# Shaping a nanobody against a GspE N-terminal domain-containing protein

The target is a type II secretion system protein GspE N-terminal domain-containing protein from Phycisphaerae.

Target sequence: MARQLTESDARIALKDHLGEKAMTARLAHGLLIDAETIIQMLDDPSVVRYPVQIRFDSEPLEPGEFAAPLPLGEHPSAGFCLCIHPFFEQQPEAWPLLIAYHIPSINYGEIVSHEDAEHFGSVLLGLDTETYYQALCELADSIPGSAGCG

Starting nanobody, numbered sequentially along the chain: QVQLQESGGGLVQAGGSLTLSCAVSGLTFSLSSMGWFRQAPGKEREFVAAISWSGGSTYYTDSVKGRFTISRDNAKNTVFLQMNSLKPEDTAVYYCAAVISSLYNRLSSEDWYSYWGQGTQVTVSS

Predicted starting complex, target first:
């Protein structure tokens, strides 16, 4: 009899898939991923499956969120607005960190955990996952008026 | 926040020329693709021209090809529309639009643009 797959087995398979996709994208787009490169990656269908535009708008964001994807229609093919907190509008050096985190949920939806997104973004950007997580935390904490964990 | 401000519109005789400008602030202009749209009285707004954020790709609706030229100056955060050989049917309000995206096949679709100017009137008399 075939072994029954568990929910844990499915989560591991997704995380491994995301790591492979991130590495493939990194090798295809080069080792230094700046604001220009991450924007170009959003338009590469081998990296991001659906149309994506960037908008600087805090209205759709929860307190403390640096960015969130907003569907532009009922089907993913209508595209997404990745809405980034306006604090980062003049900080394009932060964009690769913020944008890479959201690529998995744009491609695969709500089944993507925070851990999956951190794994994808760290592999894409060539950072260890702990370093990537700390960088994201520092960016989130830098938003004026944010109440830190203190 | 983001502001797009068109200028350069006015009244011109058929066969004449105008240059429209769109000054952009509050957005990283060098990473924004830009478009021009126009709306004649009683008609739907239509695509005129677009330019990629790199400046390497330009697109035009058929009725303006060879007469209009879109260009950008990243040092001035400005996109331009040079309009030559103007015809009365070019009379419209011209709108500048911006989007942070390099999906060049979407730049002719007004629904893809996130930021819009207030418009500038161009009137071409016969």
């Amino acid at each position: 009899m075939a072994r029954q797959l568990t929910e844990s087995d499915a989560r591991i398979a997704l995380k491994d898939h995301l790591g492979e996709k991130a590495m493939t994208a990194r090798l295809a787009h080069g080792l230094l991923i700046d604001a220009e490169t991450i924007i170009q990656m959003l338009d590469d269908p081998s990296v991001v499956r659906y149309p994506v535009q960037i908008r600087f708008d805090s209205e759709p964001l929860e307190p403390g969120e640096f960015a969130a994807p907003l569907p532009l229609g009922e089907h993913p093919s209508a595209g997404f607005c990745l809405c980034i907190h306006p604090f980062f509008e003049q900080q394009p050096e932060a964009w690769p960190l913020l944008i890479a985190y959201h690529i998995p949920s744009i491609n695969y939806g709500e089944i993507v955990s925070h851990e999956d997104a951190e794994h994808f973004g760290s592999v894409l950007l060539g950072l260890d996952t702990e370093t990537y997580y700390q960088a994201l935390c520092e960016l989130a904490d830098s938003i004026p008026g944010s109440a830190g964990c203190g | 926040q983001v502001q797009l401000q068109e200028s350069g519109g006015g009244l011109v005789q058929a066969g004449g020329s105008l240059t429209l400008s769109c000054a952009v602030s509050g957005l990283t202009f060098s990473l924004s693709s830009m478009g021009w749209f126009r709306q004649a009285p009683g008609k739907e707004r239509e695509f005129v021209a677009a330019i990629s954020w790199s400046g390497g790709s330009t697109y035009y609706t058929d009725s303006v090809k060879g007469r209009f030229t879109i260009s950008r100056d990243n040092a001035k955060n400005t996109v331009f529309l040079q309009m030559n050989s103007l015809k009365p049917e070019d009379t419209a309000v011209y709108y500048c639009a911006a989007v942070i995206s390099s999906l060049y096949n979407r730049l002719s679709s007004e629904d893809w643009y996130s930021y819009w100017g207030q418009g500038t009137q161009v009137t071409v008399s016969s």

Every structure and binding effect described here is computed rather than measured.

1. The p.Thr28Ser variant's predicted affinity is about the same as the starting design's. In the binder's CDR1, Thr28 hydrogen-bonds to the backbone of target Glu89 and packs against Trp95. Serine keeps only the packing, which suggests that the bond matters little. The edit is not kept.

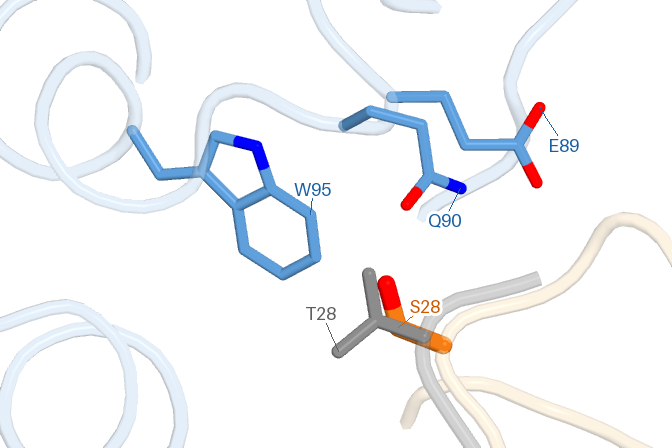
The p.Thr28Ser edit beside target Glu89 and Trp95, with the old side chain gray, the new one orange and target residues blue. Each close-up shows one of several predicted models, with close polar atoms joined by dashes; the text follows the consensus of the predictions, so the two can differ.

2. Modeling suggests that, with p.Ser101Met/p.Arg106Met, the binder loses affinity. In CDR3, Ser101 only grazes target Val52 and Gln53, while Arg106 rests on Pro51 and hydrogen-bonds to the Ser77 backbone. Methionine cannot supply that bond, but the variant has no reliable pose, and either edit could be responsible. Both are dropped.

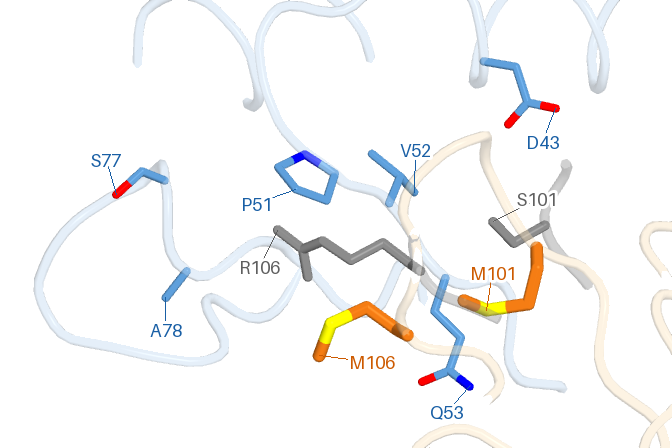
The p.Ser101Met/p.Arg106Met edits near target Pro51, Val52, Gln53 and Ser77.

3. With p.Val99Phe/p.Tyr115Phe, the binder's hold is expected to loosen. CDR3's Val99 packs against target Gln53, and Tyr115 hydrogen-bonds to the Phe56 backbone. One edit adds bulk beside the target's strand and the other removes a hydroxyl. With no dependable pose, their effects cannot be separated, and neither is kept.

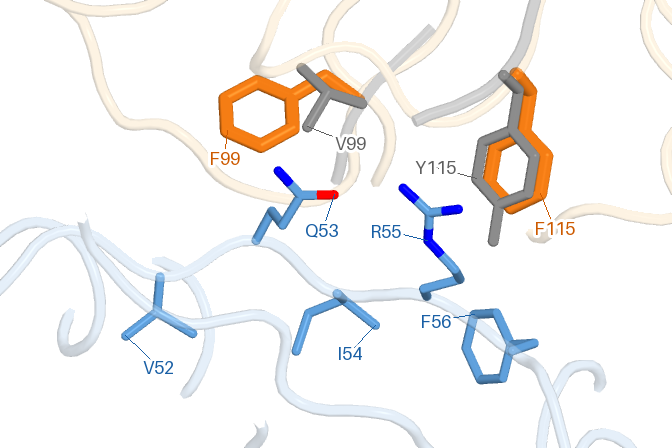
The p.Val99Phe/p.Tyr115Phe edits beside target Gln53 and Phe56.

4. The predicted effect of p.Arg106Leu on binding is negative. This edit alone leaves the binder's placement uncertain. Leucine has neither arginine's reach nor its hydrogen-bond donors, so the link to the backbone of target Ser77 may matter alongside the packing on Pro51. Arg106 stays.

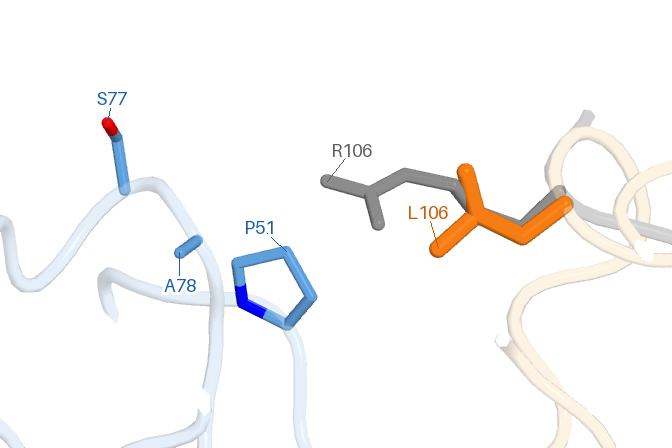
The p.Arg106Leu edit near target Pro51 and Ser77.

5. The p.Leu27Pro/p.Arg106Ser variant's predicted affinity is lower than the starting design's. Leu27, in CDR1, lies against target Phe56, and Arg106 spans Pro51 and Ser77. Again no trustworthy pose emerges. Losing arginine could be enough, as in variant 4, though proline may contribute. Both edits are discarded.

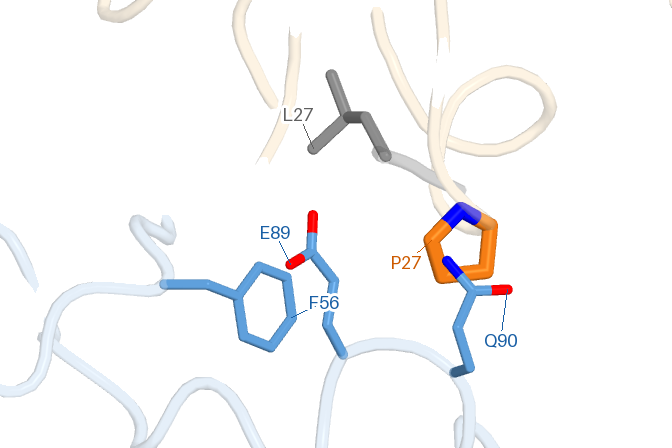
The p.Leu27Pro edit, laid onto the earlier design's pose, near target Phe56 and Glu89.

6. Modeling suggests that, with p.Leu103Asn, the binder gains a great deal of affinity. In CDR3, leucine presses its hydrocarbon against target Asp43 and Pro51. Asparagine keeps the Pro51 packing and hydrogen-bonds to Asp43 and the Val52 backbone, so its amide probably suits this polar spot better. Binder Ser101 also gains a bond to that backbone, and Trp53 now packs on target Ile39. This becomes the best design so far.

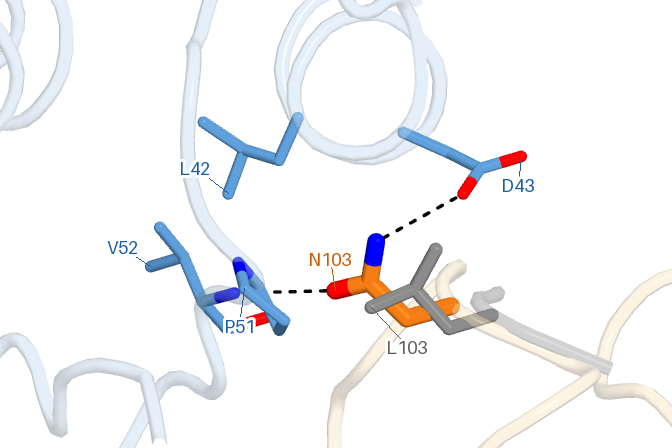
The p.Leu103Asn edit among target Asp43, Pro51 and Val52.

7. With p.Ile100His, the binder's hold is expected to weaken. CDR3's Ile100 pairs backbone to backbone with target Ile54 and packs against Ile39, Ile54, Phe56 and Trp95. Histidine preserves all but the Ile39 contact. Its flat, polar ring is plausibly a poorer match for this hydrophobic patch, and isoleucine stays.

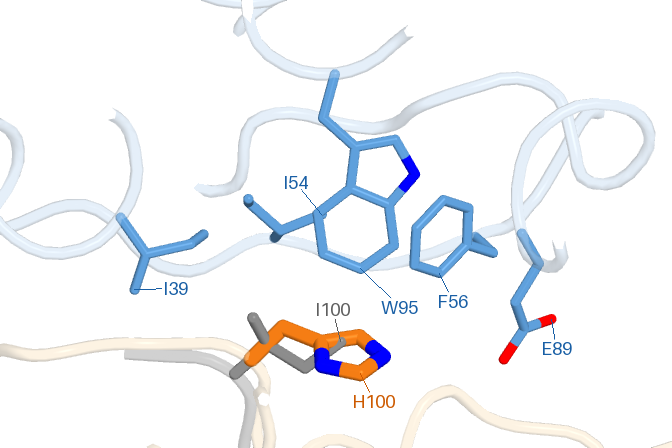
The p.Ile100His edit among target Ile39, Ile54, Phe56 and Trp95.

8. The computed effect of p.Tyr104Phe/p.Ser114Ala is positive. In CDR3, Tyr104 just brushes target Gln40, and phenylalanine makes no lasting contact. Alanine keeps Ser114's packing on target Arg55 but gives up its hydrogen bond to Gln53. The contacts do not explain the gain, and neither edit can be credited alone. Both join the best design so far.

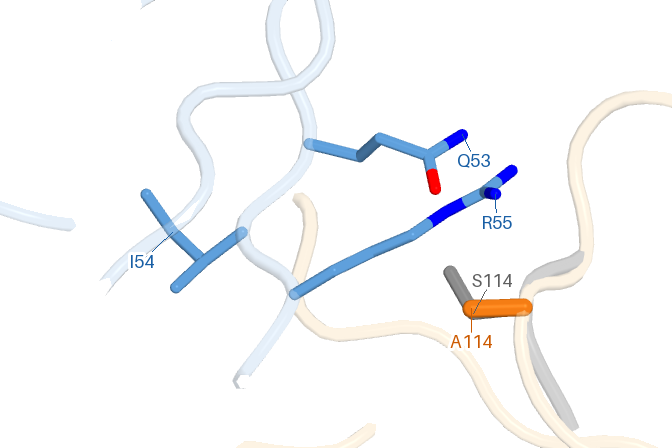
The p.Ser114Ala edit beside target Gln53 and Arg55.

9. The p.Leu27Phe variant's predicted affinity roughly matches that of the best design so far. Leu27 now scarcely meets target Phe56 and Glu89. Phenylalanine packs on Glu89 and bonds to it through its own backbone, while binder Leu31 loses touch with target Ala35. These changes may offset each other. The edit is not adopted.

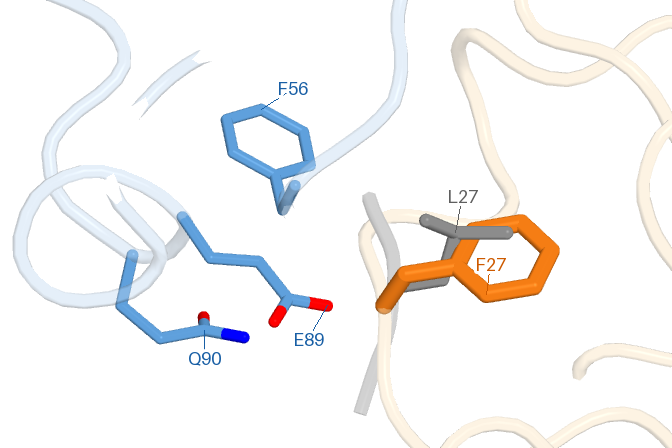
The p.Leu27Phe edit near target Phe56 and Glu89.

10. Modeling suggests that, with p.Asn103Ile, the binder loses much of its affinity. Isoleucine packs against target Asp43 and Pro51, as leucine did, but the hydrogen bonds to Asp43 and Val52 disappear, along with binder Ser101's bond to Val52. This near reversal of variant 6 supports the value of the amide, which stays.

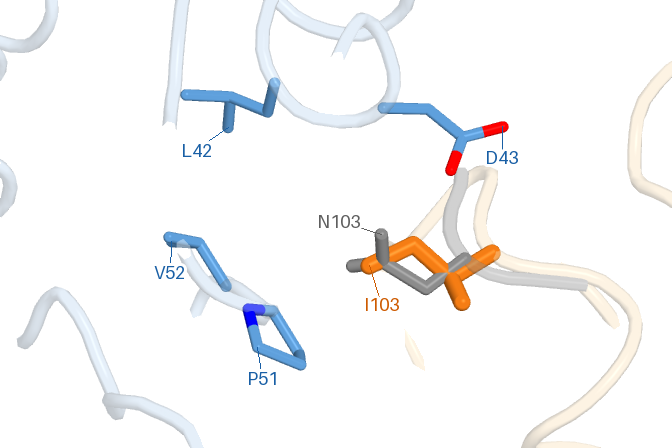
The p.Asn103Ile edit among target Asp43, Pro51 and Val52.

11. With p.Leu27Pro/p.Tyr113Asn, the binder's hold is expected to loosen sharply. Proline packs on target Glu89 and Gln90, where leucine made little contact. In CDR3, Asn113 bonds through its backbone to target Gln53, whereas tyrosine had no stable partner. However, binder Ser101 loses its grip on target Val52 and Gln53, which may outweigh these additions. Neither edit is kept.

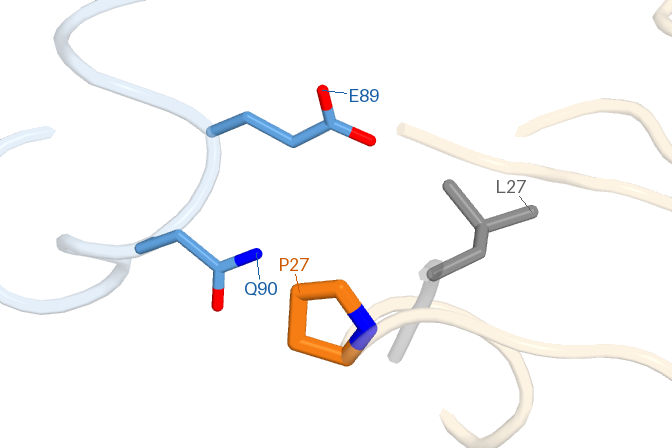
The p.Leu27Pro edit near target Glu89 and Gln90, with the old binder laid onto the new pose.

12. The predicted effect of p.Ile100Tyr/p.Ser101Thr is negative. Tyrosine retains the contacts with target Ile54 and Phe56, reaches Trp95 and hydrogen-bonds to Glu89. Threonine reproduces serine's contacts with Val52 and Gln53. Added contacts thus guarantee nothing, and they leave this loss unexplained. Both edits are dropped.

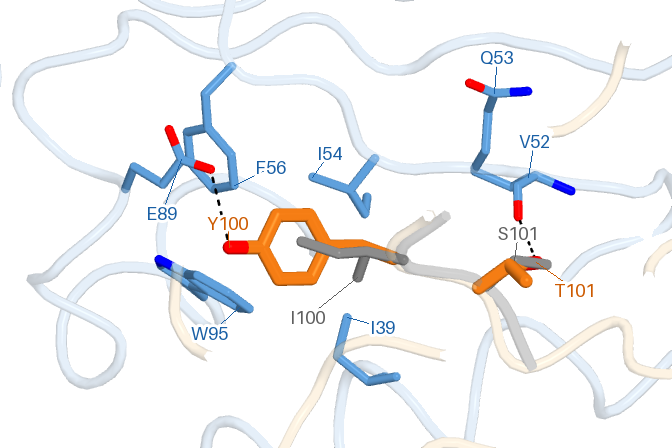
The p.Ile100Tyr/p.Ser101Thr edits beside target Val52, Gln53, Ile54, Phe56, Glu89 and Trp95.

13. The p.Ala114Trp variant's modeled affinity is about the same as that of the best design so far. Both side chains pack against target Arg55, and the large ring finds no new partner. The position appears to tolerate bulk without rewarding it, so alanine stays.

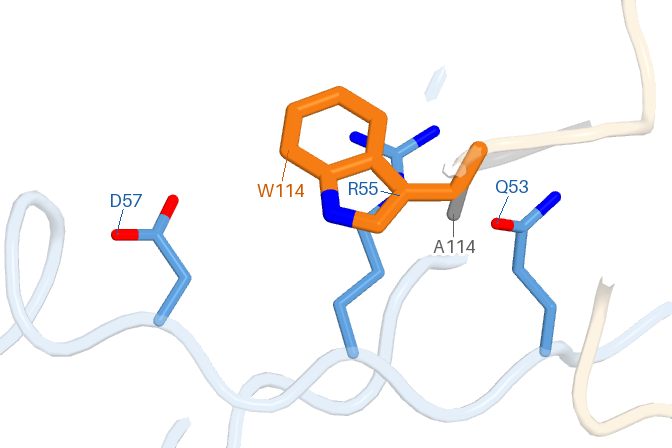
The p.Ala114Trp edit beside target Arg55.

14. Modeling suggests that, with p.Ser102Ile, the binder suffers a large loss of affinity. CDR3's Ser102 hydrogen-bonds to the backbone of target Ile39, in a helix. Isoleucine has no hydroxyl and may crowd that helix, though the variant yields no firm pose to confirm this. Serine stays.

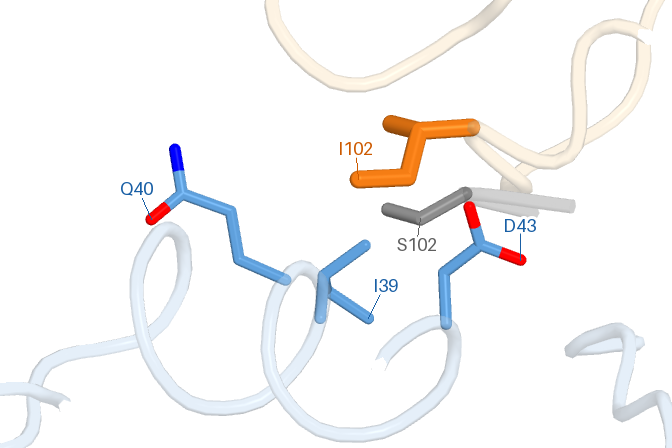
The p.Ser102Ile edit near target Ile39, Gln40 and Asp43.

15. With p.Thr28Pro/p.Leu31Val, the binder's hold is expected to tighten. Proline trades threonine's bond to the backbone of target Glu89 for packing across Phe56, Glu89 and Trp95. Also in CDR1, the shorter valine keeps Trp95 but leaves Ala35 and Glu36. Binder Tyr115 loses its bond to target Phe56. A snugger fit against the aromatic rings may explain the gain, which belongs to the pair. Both enter the best design so far.

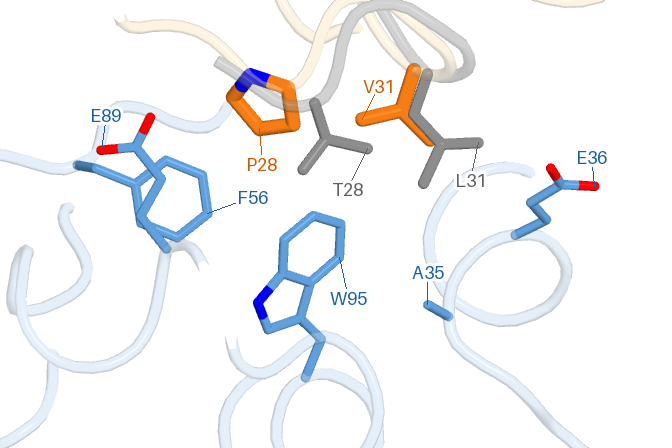
The p.Thr28Pro/p.Leu31Val edits near target Glu36, Phe56, Glu89 and Trp95.

16. The computed effect of p.Ile100Leu is strongly negative. Leucine packs on target Ile39, Ile54 and Trp95, but loses Phe56 and the backbone pairing with Ile54. The pose shifts, pulling binder Pro28 off target Phe56 and Glu89. Since the two side chains are isomers, shape probably matters here as well as hydrophobicity. Isoleucine stays.

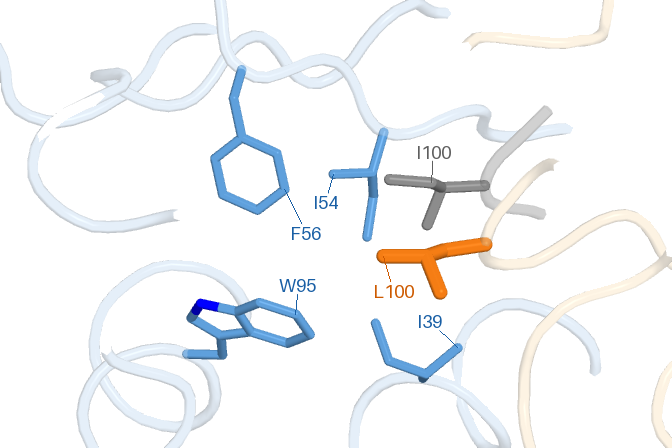
The p.Ile100Leu edit among target Ile39, Ile54, Phe56 and Trp95.

17. The p.Ser101Pro/p.Asn103Asp variant's predicted affinity is far below that of the best design so far. Proline leaves target Val52 and Gln53 for Leu42 and Asp43, while aspartate keeps only the Pro51 packing. Both positions lose their hydrogen bonds, and the new negative charge may repel target Asp43. Either edit could be at fault, and both are discarded.

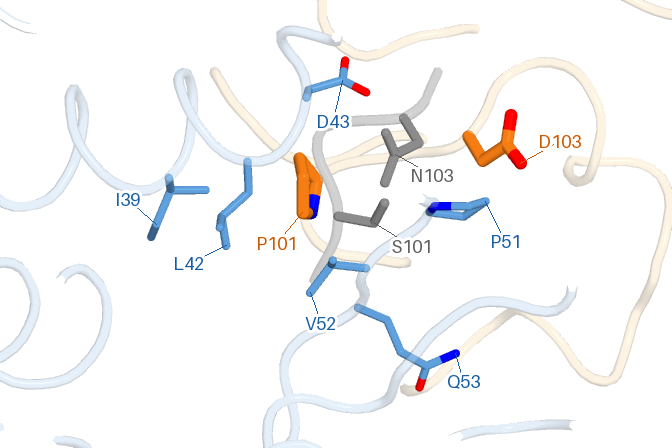
The p.Ser101Pro/p.Asn103Asp edits among target Leu42, Asp43, Pro51, Val52 and Gln53.

18. Modeling suggests that, with p.Asn103Arg, the binder loses substantial affinity. Arginine packs on target Asp43 and Pro51 and bonds to the backbones of Leu42, Asp43, Val48 and Tyr50. It gives up the Val52 bond, however, and binder Ser101 slips off target Gln53. The site seems to need a short bridge from Asp43 to Val52 more than an opposite charge. Asparagine stays.

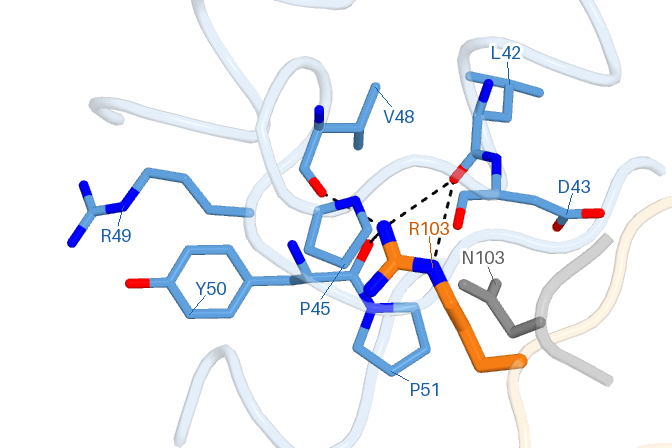
The p.Asn103Arg edit among target Leu42, Asp43, Val48, Tyr50 and Pro51.

The best design overall is variant 15, which carries p.Thr28Pro/p.Leu31Val/p.Leu103Asn/p.Tyr104Phe/p.Ser114Ala. It is predicted to bind far better than the starting design, with a confidently modeled interface.

Final sequence: QVQLQESGGGLVQAGGSLTLSCAVSGLPFSVSSMGWFRQAPGKEREFVAAISWSGGSTYYTDSVKGRFTISRDNAKNTVFLQMNSLKPEDTAVYYCAAVISSNFNRLSSEDWYAYWGQGTQVTVSS

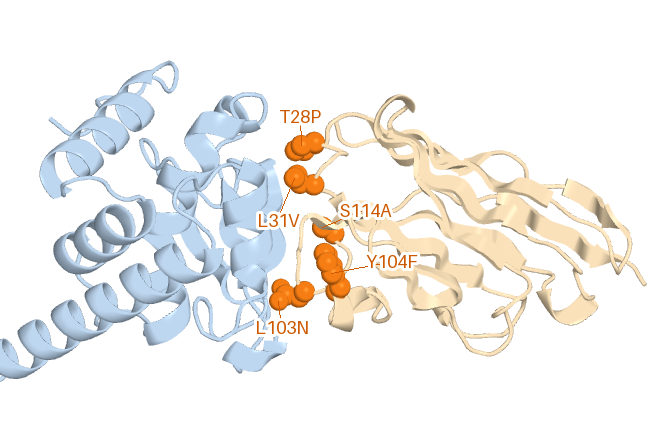
The whole final complex, with the target pale blue, the binder pale orange and side chains that differ from the start as orange spheres.

The predictions favor a binder whose CDR3 follows the target's strand from Val52 to Arg55. Binder position 100 prefers isoleucine, paired with target Ile54 and resting on Phe56. Small hydroxyl side chains suit positions 101 and 102, which bond to the backbones of target Val52 and Ile39. Position 103 wants a short, neutral amide linking target Asp43 to Val52, and position 106 an arginine reaching past Pro51 to Ser77.

Around this core, the favored design places compact, nonpolar Pro28 and Val31 against target Trp95. Binder Trp53, in CDR2, covers the helix at target Glu36, Ile39 and Gln40, and binder Trp112 lies across target Pro51 to Gln53, though neither tryptophan is varied. Position 114 accepts a small or large side chain. The predictions argue against replacing Arg106, putting leucine or a polar ring at 100, putting hydrophobic bulk at 102, or using hydrophobic or charged residues at 103.